# Fitting a nanobody to an S4 domain protein

The target is an RNA-binding S4 domain-containing protein from the Terrabacteria group, possibly just one domain of it.

Target sequence: MRVDKYLQISQLVRRRVMAQRLCDAGRIQINERRAKPAAPVAVGDVLDVNLGERRLRVRVLHLPASPREAARTAPFEILDQERTGRWP

The site spans helices, strands and loops, mixing hydrophobic side chains with many arginines. The binder is a nanobody with three binding loops, CDR1 to CDR3, numbered sequentially rather than by an antibody scheme.

Starting binder: QVQLVESGGGLVQAGGSLRLSCAASGSTDDIFAMGWYRQAPGKERELVAAIIGEIVIVYADSVKGRFTISRDNAKNTVYLQMNSLKPEDTAVYYCNFVLLGDSPDIVFAEDYWGKGTPVTVSS

Predicted starting complex, target first:
């Protein structure tokens, strides 16, 4: 499964177009390597989502067939989340 | 631009319950996260609960089992049900929305914050 599809179908990112743009901007890594939109995702992979002041790392648990399946059985587990930004 | 309107705070006795609401209005492209933070006098603002993406829920250890975060996607609204309230929960509660915006050259995340709603739990 492509990482841009996985990000959307697992419900980490609402729209696939945005998931693709995140990949193209260097915001997504698979196993510590920058991922292109088409990069394959496998069970056990670690996804790194870097949004600047927010960072999220998840381990892939399964590849859901639909967003509804992702809602029933968590497709990933959170390994780490950081917020390095300043409060308003 | 997004505006956040919080409601549901107030004064309640220990053991009581309150439900906070936060509605986002304006242009929302992609909501990445929504949640609640709190700040007691003389302390730093801390996470209470957050929804990341559509399905990932995170709670502070101090509120697990007592507080429940939920959302209504049709209304762009996040809720915090606070049960079994303790005097230690007294704080100003702030809602937070994180939106993913895009432009031709930049993908970015922006934090939006409510003005805060005071919660006082008396013994």
């Amino acid at each position: 499964m492509r990482v841009d599809k996985y990000l959307q179908i697992s419900q980490l990112v609402r729209r696939r177009v945005m998931a693709q743009r995140l990949c193209d901007a260097g915001r997504i890594q698979i196993n510590e390597r920058r991922a292109k939109p088409a990069a394959p995702v496998a069970v056990g992979d670690v996804l790194d989502v870097n949004l600047g002041e927010r960072r999220l790392r998840v381990r892939v648990l399964h590849l859901p067939a639909s967003p509804r399946e992702a809602a029933r059985t968590a497709p990933f587990e959170i390994l780490d989340q950081e917020r390095t930004g300043r409060w308003p | 631009q997004v505006q956040l309107v919080e409601s549901g705070g107030g004064l309640v006795q220990a053991g009581g319950s309150l439900r906070l609401s936060c509605a986002a209005s304006g242009s929302t492209d992609d909501i990445f996260a929504m949640g609640w933070y709190r700040q007691a006098p003389g302390k730093e603002r801390e996470l209470v609960a957050a929804i990341i993406g559509e399905i990932v829920i995170v709670y502070a250890d101090s509120v697990k089992g007592r507080f429940t975060i939920s959302r209504d996607n049709a209304k762009n609204t996040v809720y915090l049900q606070m049960n079994s309230l303790k005097p230690e929960d007294t704080a100003v509660y702030y809602c937070n929305f994180v939106l993913l915006g895009d432009s031709p050259d930049i993908v970015f995340a922006e934090d939006y914050w409510g003005k805060g709603t005071p919660v006082t739990v008396s013994s």

All structures and outcomes here are model predictions, and none has been tested experimentally. Each step makes substitutions in the template, the best binder so far, and is judged against it.

## Step 1

Problem: In CDR1, binder Phe32 rests on target Leu51; in CDR2, Gly53 grazes target Gln11 and Leu12. Are p.Phe32His and p.Gly53Ile a good or bad idea for binding?

Solution: Bad idea; predicted binding drops sharply. The variant cannot be placed reliably. Histidine is more polar and isoleucine much bulkier than what each replaces, so either could be responsible.

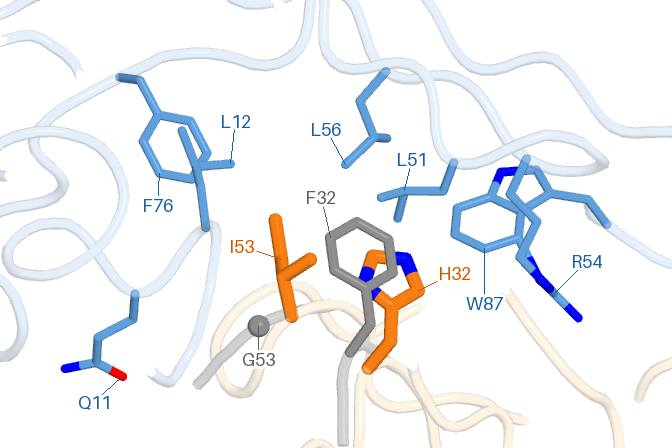
Substitutions p.Phe32His and p.Gly53Ile near target Gln11, Leu12 and Leu51, with old side chains gray, new ones orange and target residues blue. The close-ups each come from a single predicted structure, whose polar contacts are dashed; some don't hold up in repeat predictions, and the text doesn't count them.

## Step 2

Problem: Binder Gly53 skims target Gln11 and Leu12, and CDR3's Ala109 touches target Leu51. Would p.Gly53Leu with p.Ala109Trp help or hurt the interaction?

Solution: Hurt, and badly, in the prediction. No dependable binding arrangement emerges. Both substitutions add bulk, plausibly more than the interface can hold.

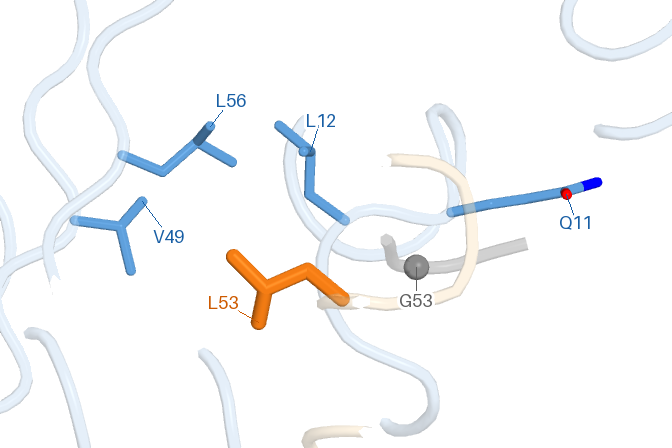
Substitution p.Gly53Leu with target Gln11, Leu12, Val49 and Leu56.

## Step 3

Problem: Binder Glu54 lies against target Gln11, their backbones hydrogen-bonded. CDR3's Val107 contacts target Arg21, Leu22 and Ala25, with a backbone bond to Arg27. Keep or toss p.Glu54Gln and p.Val107Leu?

Solution: Either; predicted binding barely changes, so the template stays. Gln54 still touches target Gln11 but loses the backbone bond, while Leu107 trades target Ala25 for Met18. These similar side chains seem to do similar work.

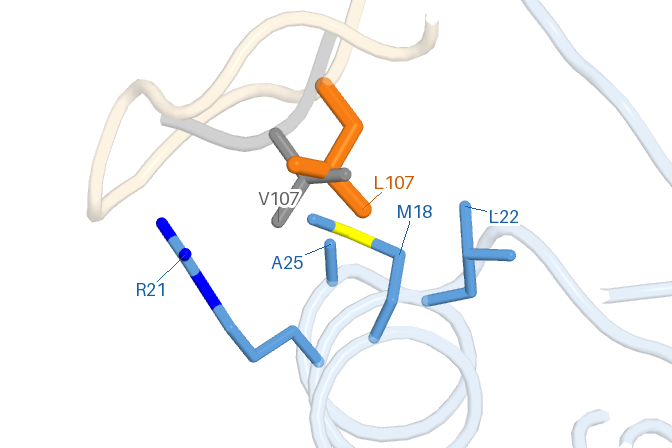
Substitution p.Val107Leu with target Met18, Arg21, Leu22 and Ala25.

## Step 4

Problem: Binder Gly53 sits lightly by target Gln11 and Leu12; CDR3's Gly101 has no lasting contact. Good or bad idea: p.Gly53Tyr with p.Gly101Phe?

Solution: Bad idea; modelled binding falls steeply, and the binder's placement is uncertain. Glycine allows tight turns and close approaches, which rings at either position may prevent.

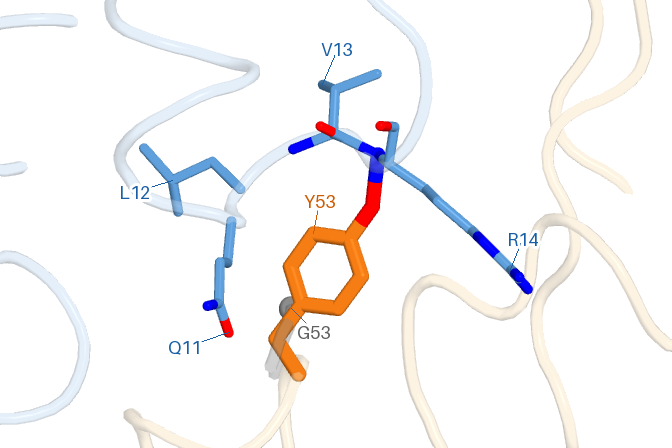
Substitution p.Gly53Tyr beside the target loop from Gln11 to Arg14.

## Step 5

Problem: Binder Asp105 and Ile106, in CDR3, make no stable contact with the target. Would p.Asp105Gly and p.Ile106Arg help or hurt?

Solution: Help, greatly, by prediction, and this becomes the template. Gly105 still has no regular partner, and Arg106 sits near the like-charged target Arg27. Elsewhere, binder Asp30 gains target Met18, and binder Phe32 and Ala33 reach target Trp87, while other contacts lapse. These contacts do not explain so large a gain; a change in loop shape might.

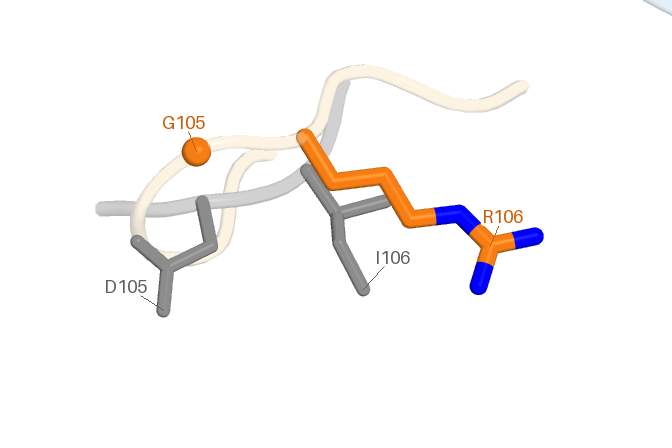
Substitutions p.Asp105Gly and p.Ile106Arg, with no target residue near enough to draw.

## Step 6

Problem: CDR1's Ala33 touches target Trp87, and CDR2's Val56 lies on target Phe76 and Ile78. Keep or toss p.Ala33Glu and p.Val56Ala?

Solution: Keep; predicted binding improves, and both enter the template. Glu33 forms salt bridges with target Arg54 and Arg83, while Ala56 retains only target Phe76. Binder Phe32 exchanges target Trp87 for Val49. An acid suits these arginines, though its effect is not isolated.

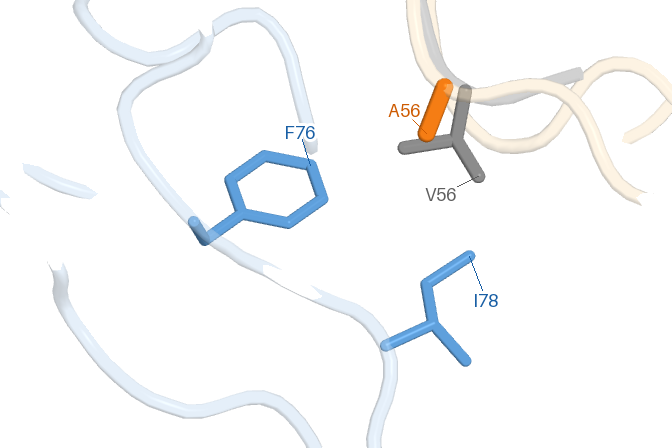
Substitution p.Val56Ala with target Phe76 and Ile78.

## Step 7

Problem: Binder Phe32 now nestles among target Leu12, Val49, Leu51 and Leu56, and CDR2's Ile52 meets target Leu56 and Ile78. Are p.Phe32His and p.Ile52Glu a good or bad idea?

Solution: Bad idea; computed binding is far weaker, with no trustworthy placement. Polar groups on this hydrophobic patch would probably shed water without finding replacement hydrogen bonds.

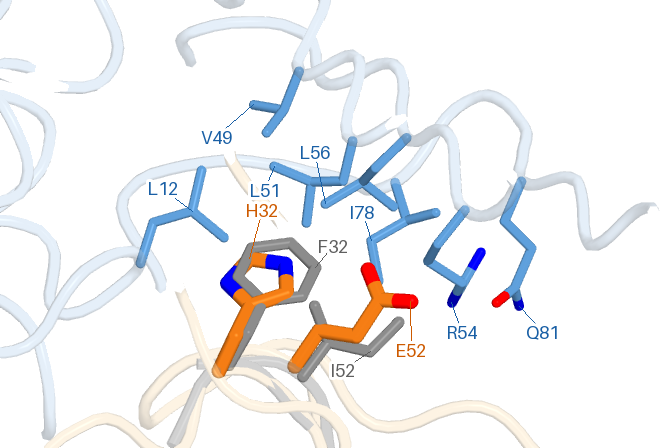
Substitutions p.Phe32His and p.Ile52Glu, laid onto the earlier design's pose, near target Leu12, Val49, Leu51, Leu56 and Ile78.

## Step 8

Problem: CDR1's Asp30 forms a salt bridge with target Arg15 and touches Met18. CDR3's Leu100 contacts target Met18 and Leu51. Would p.Asp30Gly with p.Leu100Phe help or hurt?

Solution: Hurt; predicted binding weakens. Phe100 adds target Leu22, but Gly30 holds nothing, and binder Asp102 loses its salt bridge to target Arg21. The lost charge pairs may outweigh the added packing.

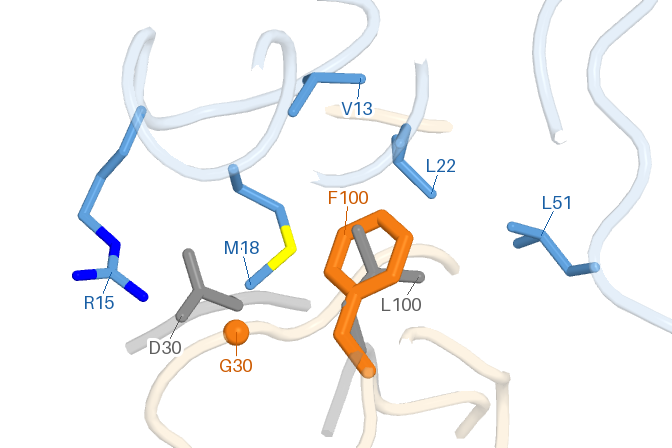
Substitutions p.Asp30Gly and p.Leu100Phe with target Arg15, Met18, Leu22 and Leu51.

## Step 9

Problem: CDR1's Asp29 makes a backbone hydrogen bond to target Arg14, and binder Gly53 brushes target Gln11 and Leu12. Keep or toss p.Asp29Gln and p.Gly53Asn?

Solution: Toss; modelled binding worsens greatly. Gln29 moves against target Arg15. Asn53 hydrogen-bonds to target Arg14 and the backbone of Gln11 and Leu12, yet binder Glu54 loses its backbone bond to target Gln11. Despite its new bonds, the side chain at 53 may disturb a close fit.

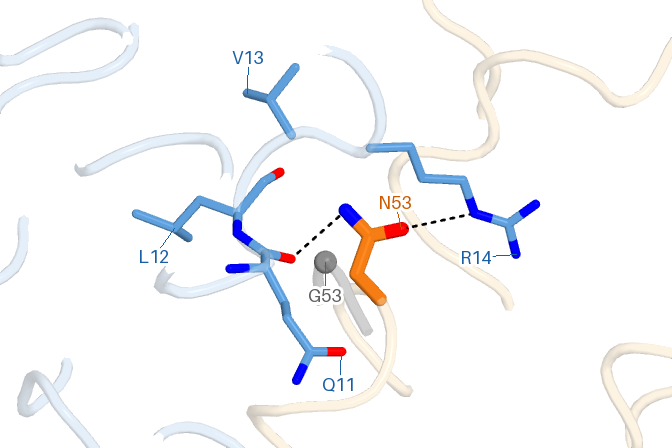
Substitution p.Gly53Asn with target Gln11, Leu12, Val13 and Arg14.

## Step 10

Problem: Binder Asp29 bonds through backbone to target Arg14, and binder Arg106 lies near target Arg27. Good or bad idea: p.Asp29Ser with p.Arg106Met?

Solution: Neither, really; predicted binding holds steady and the template stands. Ser29 only grazes target Arg14, and Met106 has no steady partner. Neither original side chain looks essential, although a lost bond and relieved repulsion could cancel.

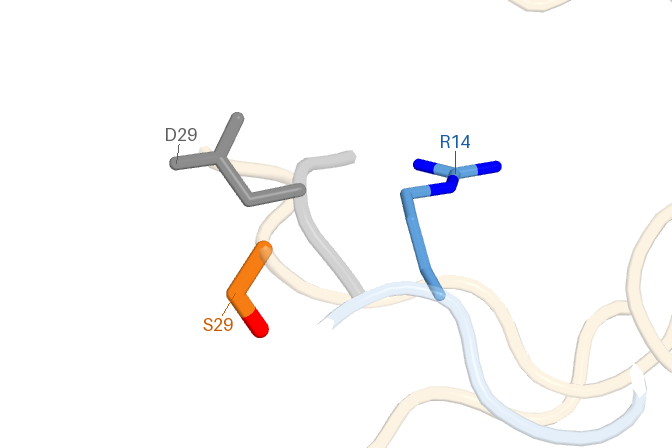
Substitution p.Asp29Ser with target Arg14.

## Step 11

Problem: In CDR3, binder Val98 just reaches target Arg83, and Ala109 touches target Leu51. Would p.Val98Ile and p.Ala109Ile help or hurt?

Solution: Help; predicted affinity rises, and the pair joins the template. Ile98 leans on target Arg54, and Ile109 stays on target Leu51. Binder Leu100 gains target Leu22 and binder Asp102 pairs with target Arg15, though binder Glu33 lets go of target Arg83. Moderately larger hydrophobic groups probably fill spare room.

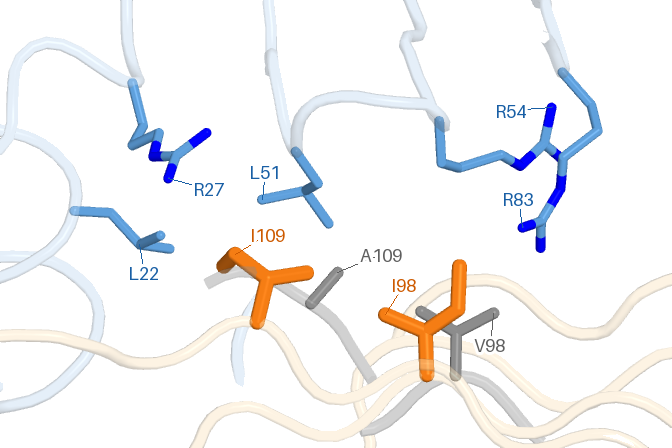
Substitutions p.Val98Ile and p.Ala109Ile with target Leu22, Arg27, Leu51, Arg54 and Arg83.

## Step 12

Problem: Binder Glu54 touches target Gln11 and shares a backbone bond with it; CDR3's Phe108 has no persistent contact. Keep or toss p.Glu54Gln and p.Phe108Glu?

Solution: Either; computed binding is about the same, so the template remains. Gln54 keeps both interactions and adds contact with target Arg14, while Glu108 stays unengaged. As in step 3, the charge at 54 appears dispensable.

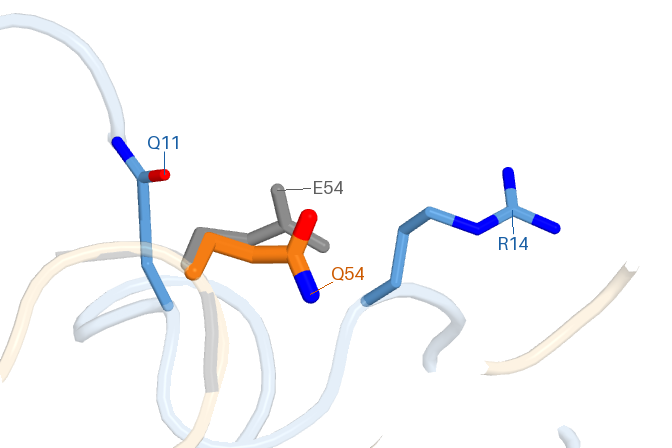
Substitution p.Glu54Gln with target Gln11 and Arg14.

## Step 13

Problem: CDR1's Thr28 has no regular partner, while Asp30 lies against target Arg15 and Met18, salt-bridging the arginine. Are p.Thr28Ile and p.Asp30Glu a good or bad idea?

Solution: Neither; predicted binding holds, and the template is unchanged. Ile28 finds no partner. Glu30 preserves the salt bridge and the Met18 contact, and bonds to the backbone of target Arg14. Either acid seems to serve.

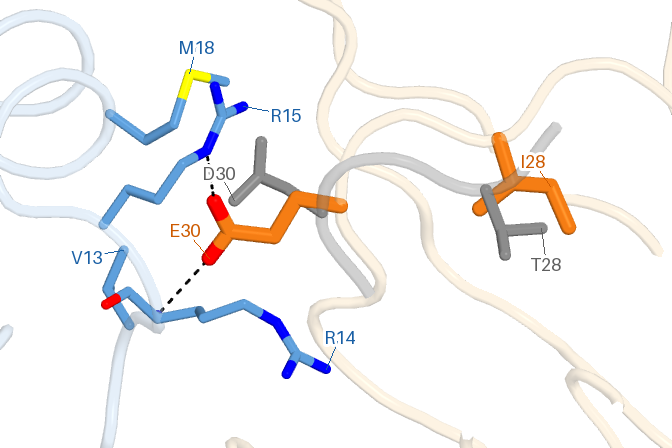
Substitutions p.Thr28Ile and p.Asp30Glu with target Arg14, Arg15 and Met18.

## Step 14

Problem: CDR3's Pro104 and Gly105 both skim target Arg21. Would p.Pro104Leu and p.Gly105Thr help or hurt?

Solution: Neither, really, in the model, so the template stays. Leu104 makes a backbone hydrogen bond to target Arg21, and Thr105 remains peripheral. This stretch probably has room for varied side chains.

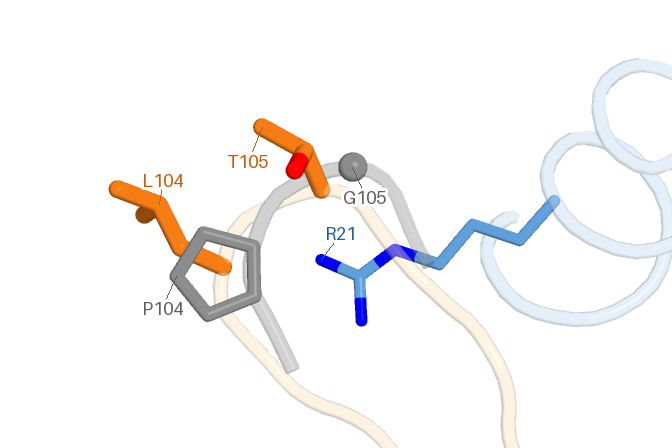
Substitutions p.Pro104Leu and p.Gly105Thr with target Arg21.

## Step 15

Problem: Binder Gly105 lightly touches target Arg21, and binder Ile109 rests on target Leu51. Keep or toss p.Gly105Pro and p.Ile109Val?

Solution: Either; predicted binding is essentially unaffected, and the template is retained. Pro105 has no lasting contact, while Val109 still meets target Leu51. Binder Asp102 loses its bridge to target Arg15, but binder Val107 gains a backbone bond to target Arg27. Valine seems an adequate stand-in.

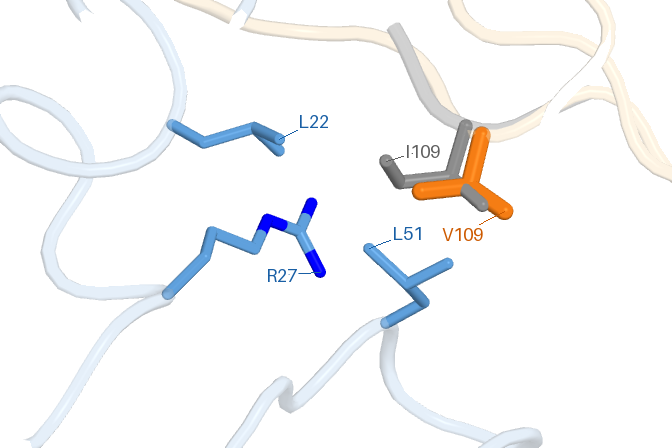
Substitution p.Ile109Val with target Leu22, Arg27 and Leu51.

## Step 16

Problem: Binder Asp29 has its backbone bond to target Arg14, and binder Ile98 presses against target Arg54. Good or bad idea: p.Asp29Trp with p.Ile98Gly?

Solution: Bad idea; predicted binding plunges. The binder docks differently, with Trp29 grazing target Trp87 and Gly98 grazing target Arg14. A cavity at 98, bulk at 29, or both may unseat it.

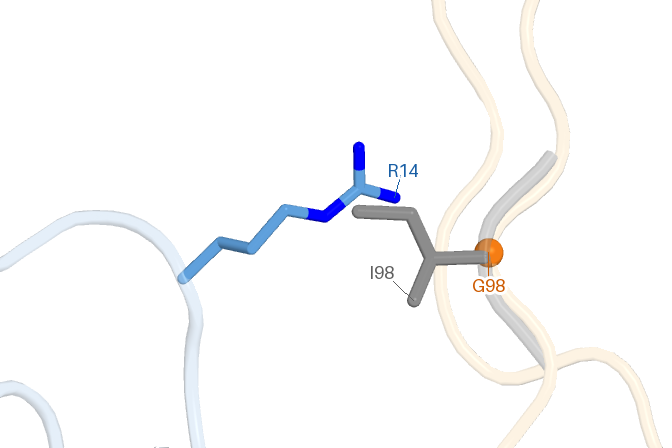
Substitution p.Ile98Gly near target Arg14, with the old binder laid onto the new pose.

## Step 17

Problem: Binder Ala56 touches target Phe76, and binder Ile109 touches target Leu51. Would p.Ala56Ile and p.Ile109Ala help or hurt?

Solution: Hurt; modelled binding declines. Ile56 adds target Ile78 and Ala109 retains Leu51, but binder Phe32, Ile55 and Val58 lose target Leu56, Pro75 and Ile78, respectively. Bulk at 56 may displace its neighbours, or alanine may underfill 109; both readings fit steps 6 and 11.

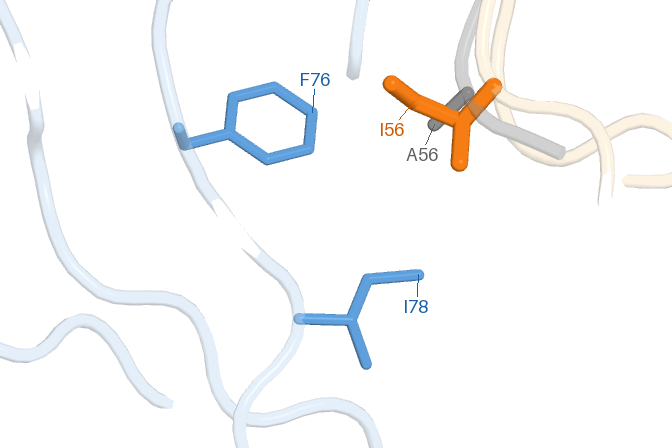
Substitution p.Ala56Ile with target Phe76 and Ile78.

## Step 18

Problem: Binder Asp30 pairs with target Arg15 and contacts Met18; binder Gly53 brushes target Gln11 and Leu12. Keep or toss p.Asp30Ser and p.Gly53Val?

Solution: Toss; predicted binding is much worse. Ser30 merely skims target Arg14. Val53 presses on target Gln11 and Leu12, and binder Glu54 again loses its backbone bond. Crowding and the missing salt bridge could both contribute.

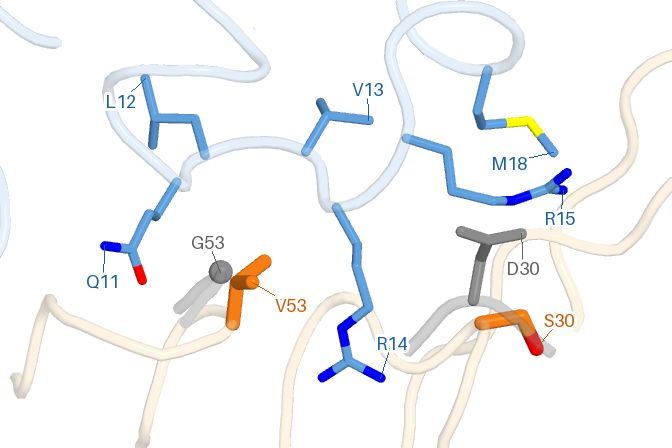
Substitutions p.Asp30Ser and p.Gly53Val with target Gln11, Leu12, Arg14, Arg15 and Met18.

## Step 19

Problem: Binder Asp30 holds target Arg15 and touches Met18, while CDR2's Val58 lies on target Ile78. Are p.Asp30Asn and p.Val58Gly a good or bad idea?

Solution: Bad idea; computed binding drops sharply. Asn30 offers target Arg15 only a hydrogen bond, and Gly58 scarcely reaches target Ile78 and Gln81. Lost charge and lost hydrophobic packing are both plausible causes.

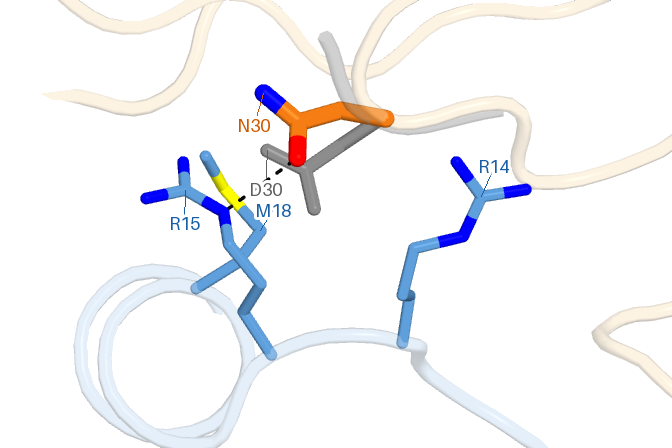
Substitution p.Asp30Asn with target Arg14, Arg15 and Met18.

## What this target wants

The best design is the template from step 11, carrying p.Ala33Glu, p.Val56Ala, p.Val98Ile, p.Asp105Gly, p.Ile106Arg and p.Ala109Ile. Its predicted binding is far better than the starting binder's, and its interface is modelled with confidence.

Final binder: QVQLVESGGGLVQAGGSLRLSCAASGSTDDIFEMGWYRQAPGKERELVAAIIGEIAIVYADSVKGRFTISRDNAKNTVYLQMNSLKPEDTAVYYCNFILLGDSPGRVFIEDYWGKGTPVTVSS

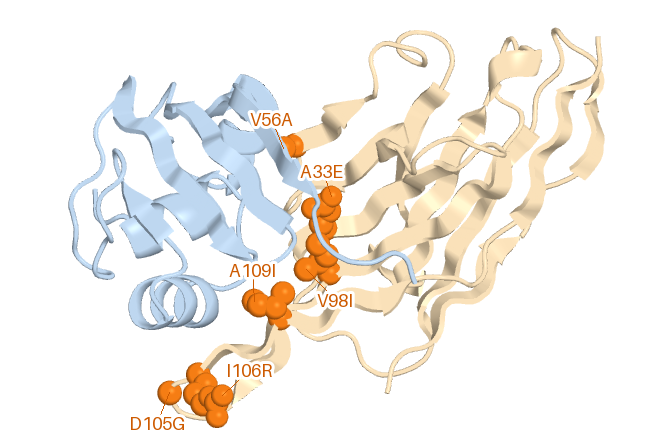
The whole final complex, with the target pale blue, the binder pale orange and side chains that differ from the start as orange spheres.

The predictions favor a hydrophobic centre. Binder Phe32 sits among target Leu12, Val49, Leu51 and Leu56, while binder Leu100, Val107 and Ile109 together cover target Met18, Leu22 and Leu51. Medium aliphatic side chains suit 98, against target Arg54, and 109. Binder Ile55, a small Ala56 and Val58 cover target Pro75, Phe76 and Ile78, and framework residues meet target Trp87 and Pro88.

Around that centre, they favor acids facing the target's arginines: binder Asp30 or Glu30 to Arg15, Glu33 to Arg54, Asp102 to Arg15 and Arg21, and Asp111 to Arg83. Binder positions 28, 104, 105 and 108 look tolerant, although the largest predicted gain comes from changing 105 and 106 together.

Because substitutions come in pairs, individual effects remain inferences. Still, the predictions argue against any side chain at binder Gly53, a neutral residue at 30, polar groups at 32 or 52, glycine at 58 or 98, and tryptophan at 109.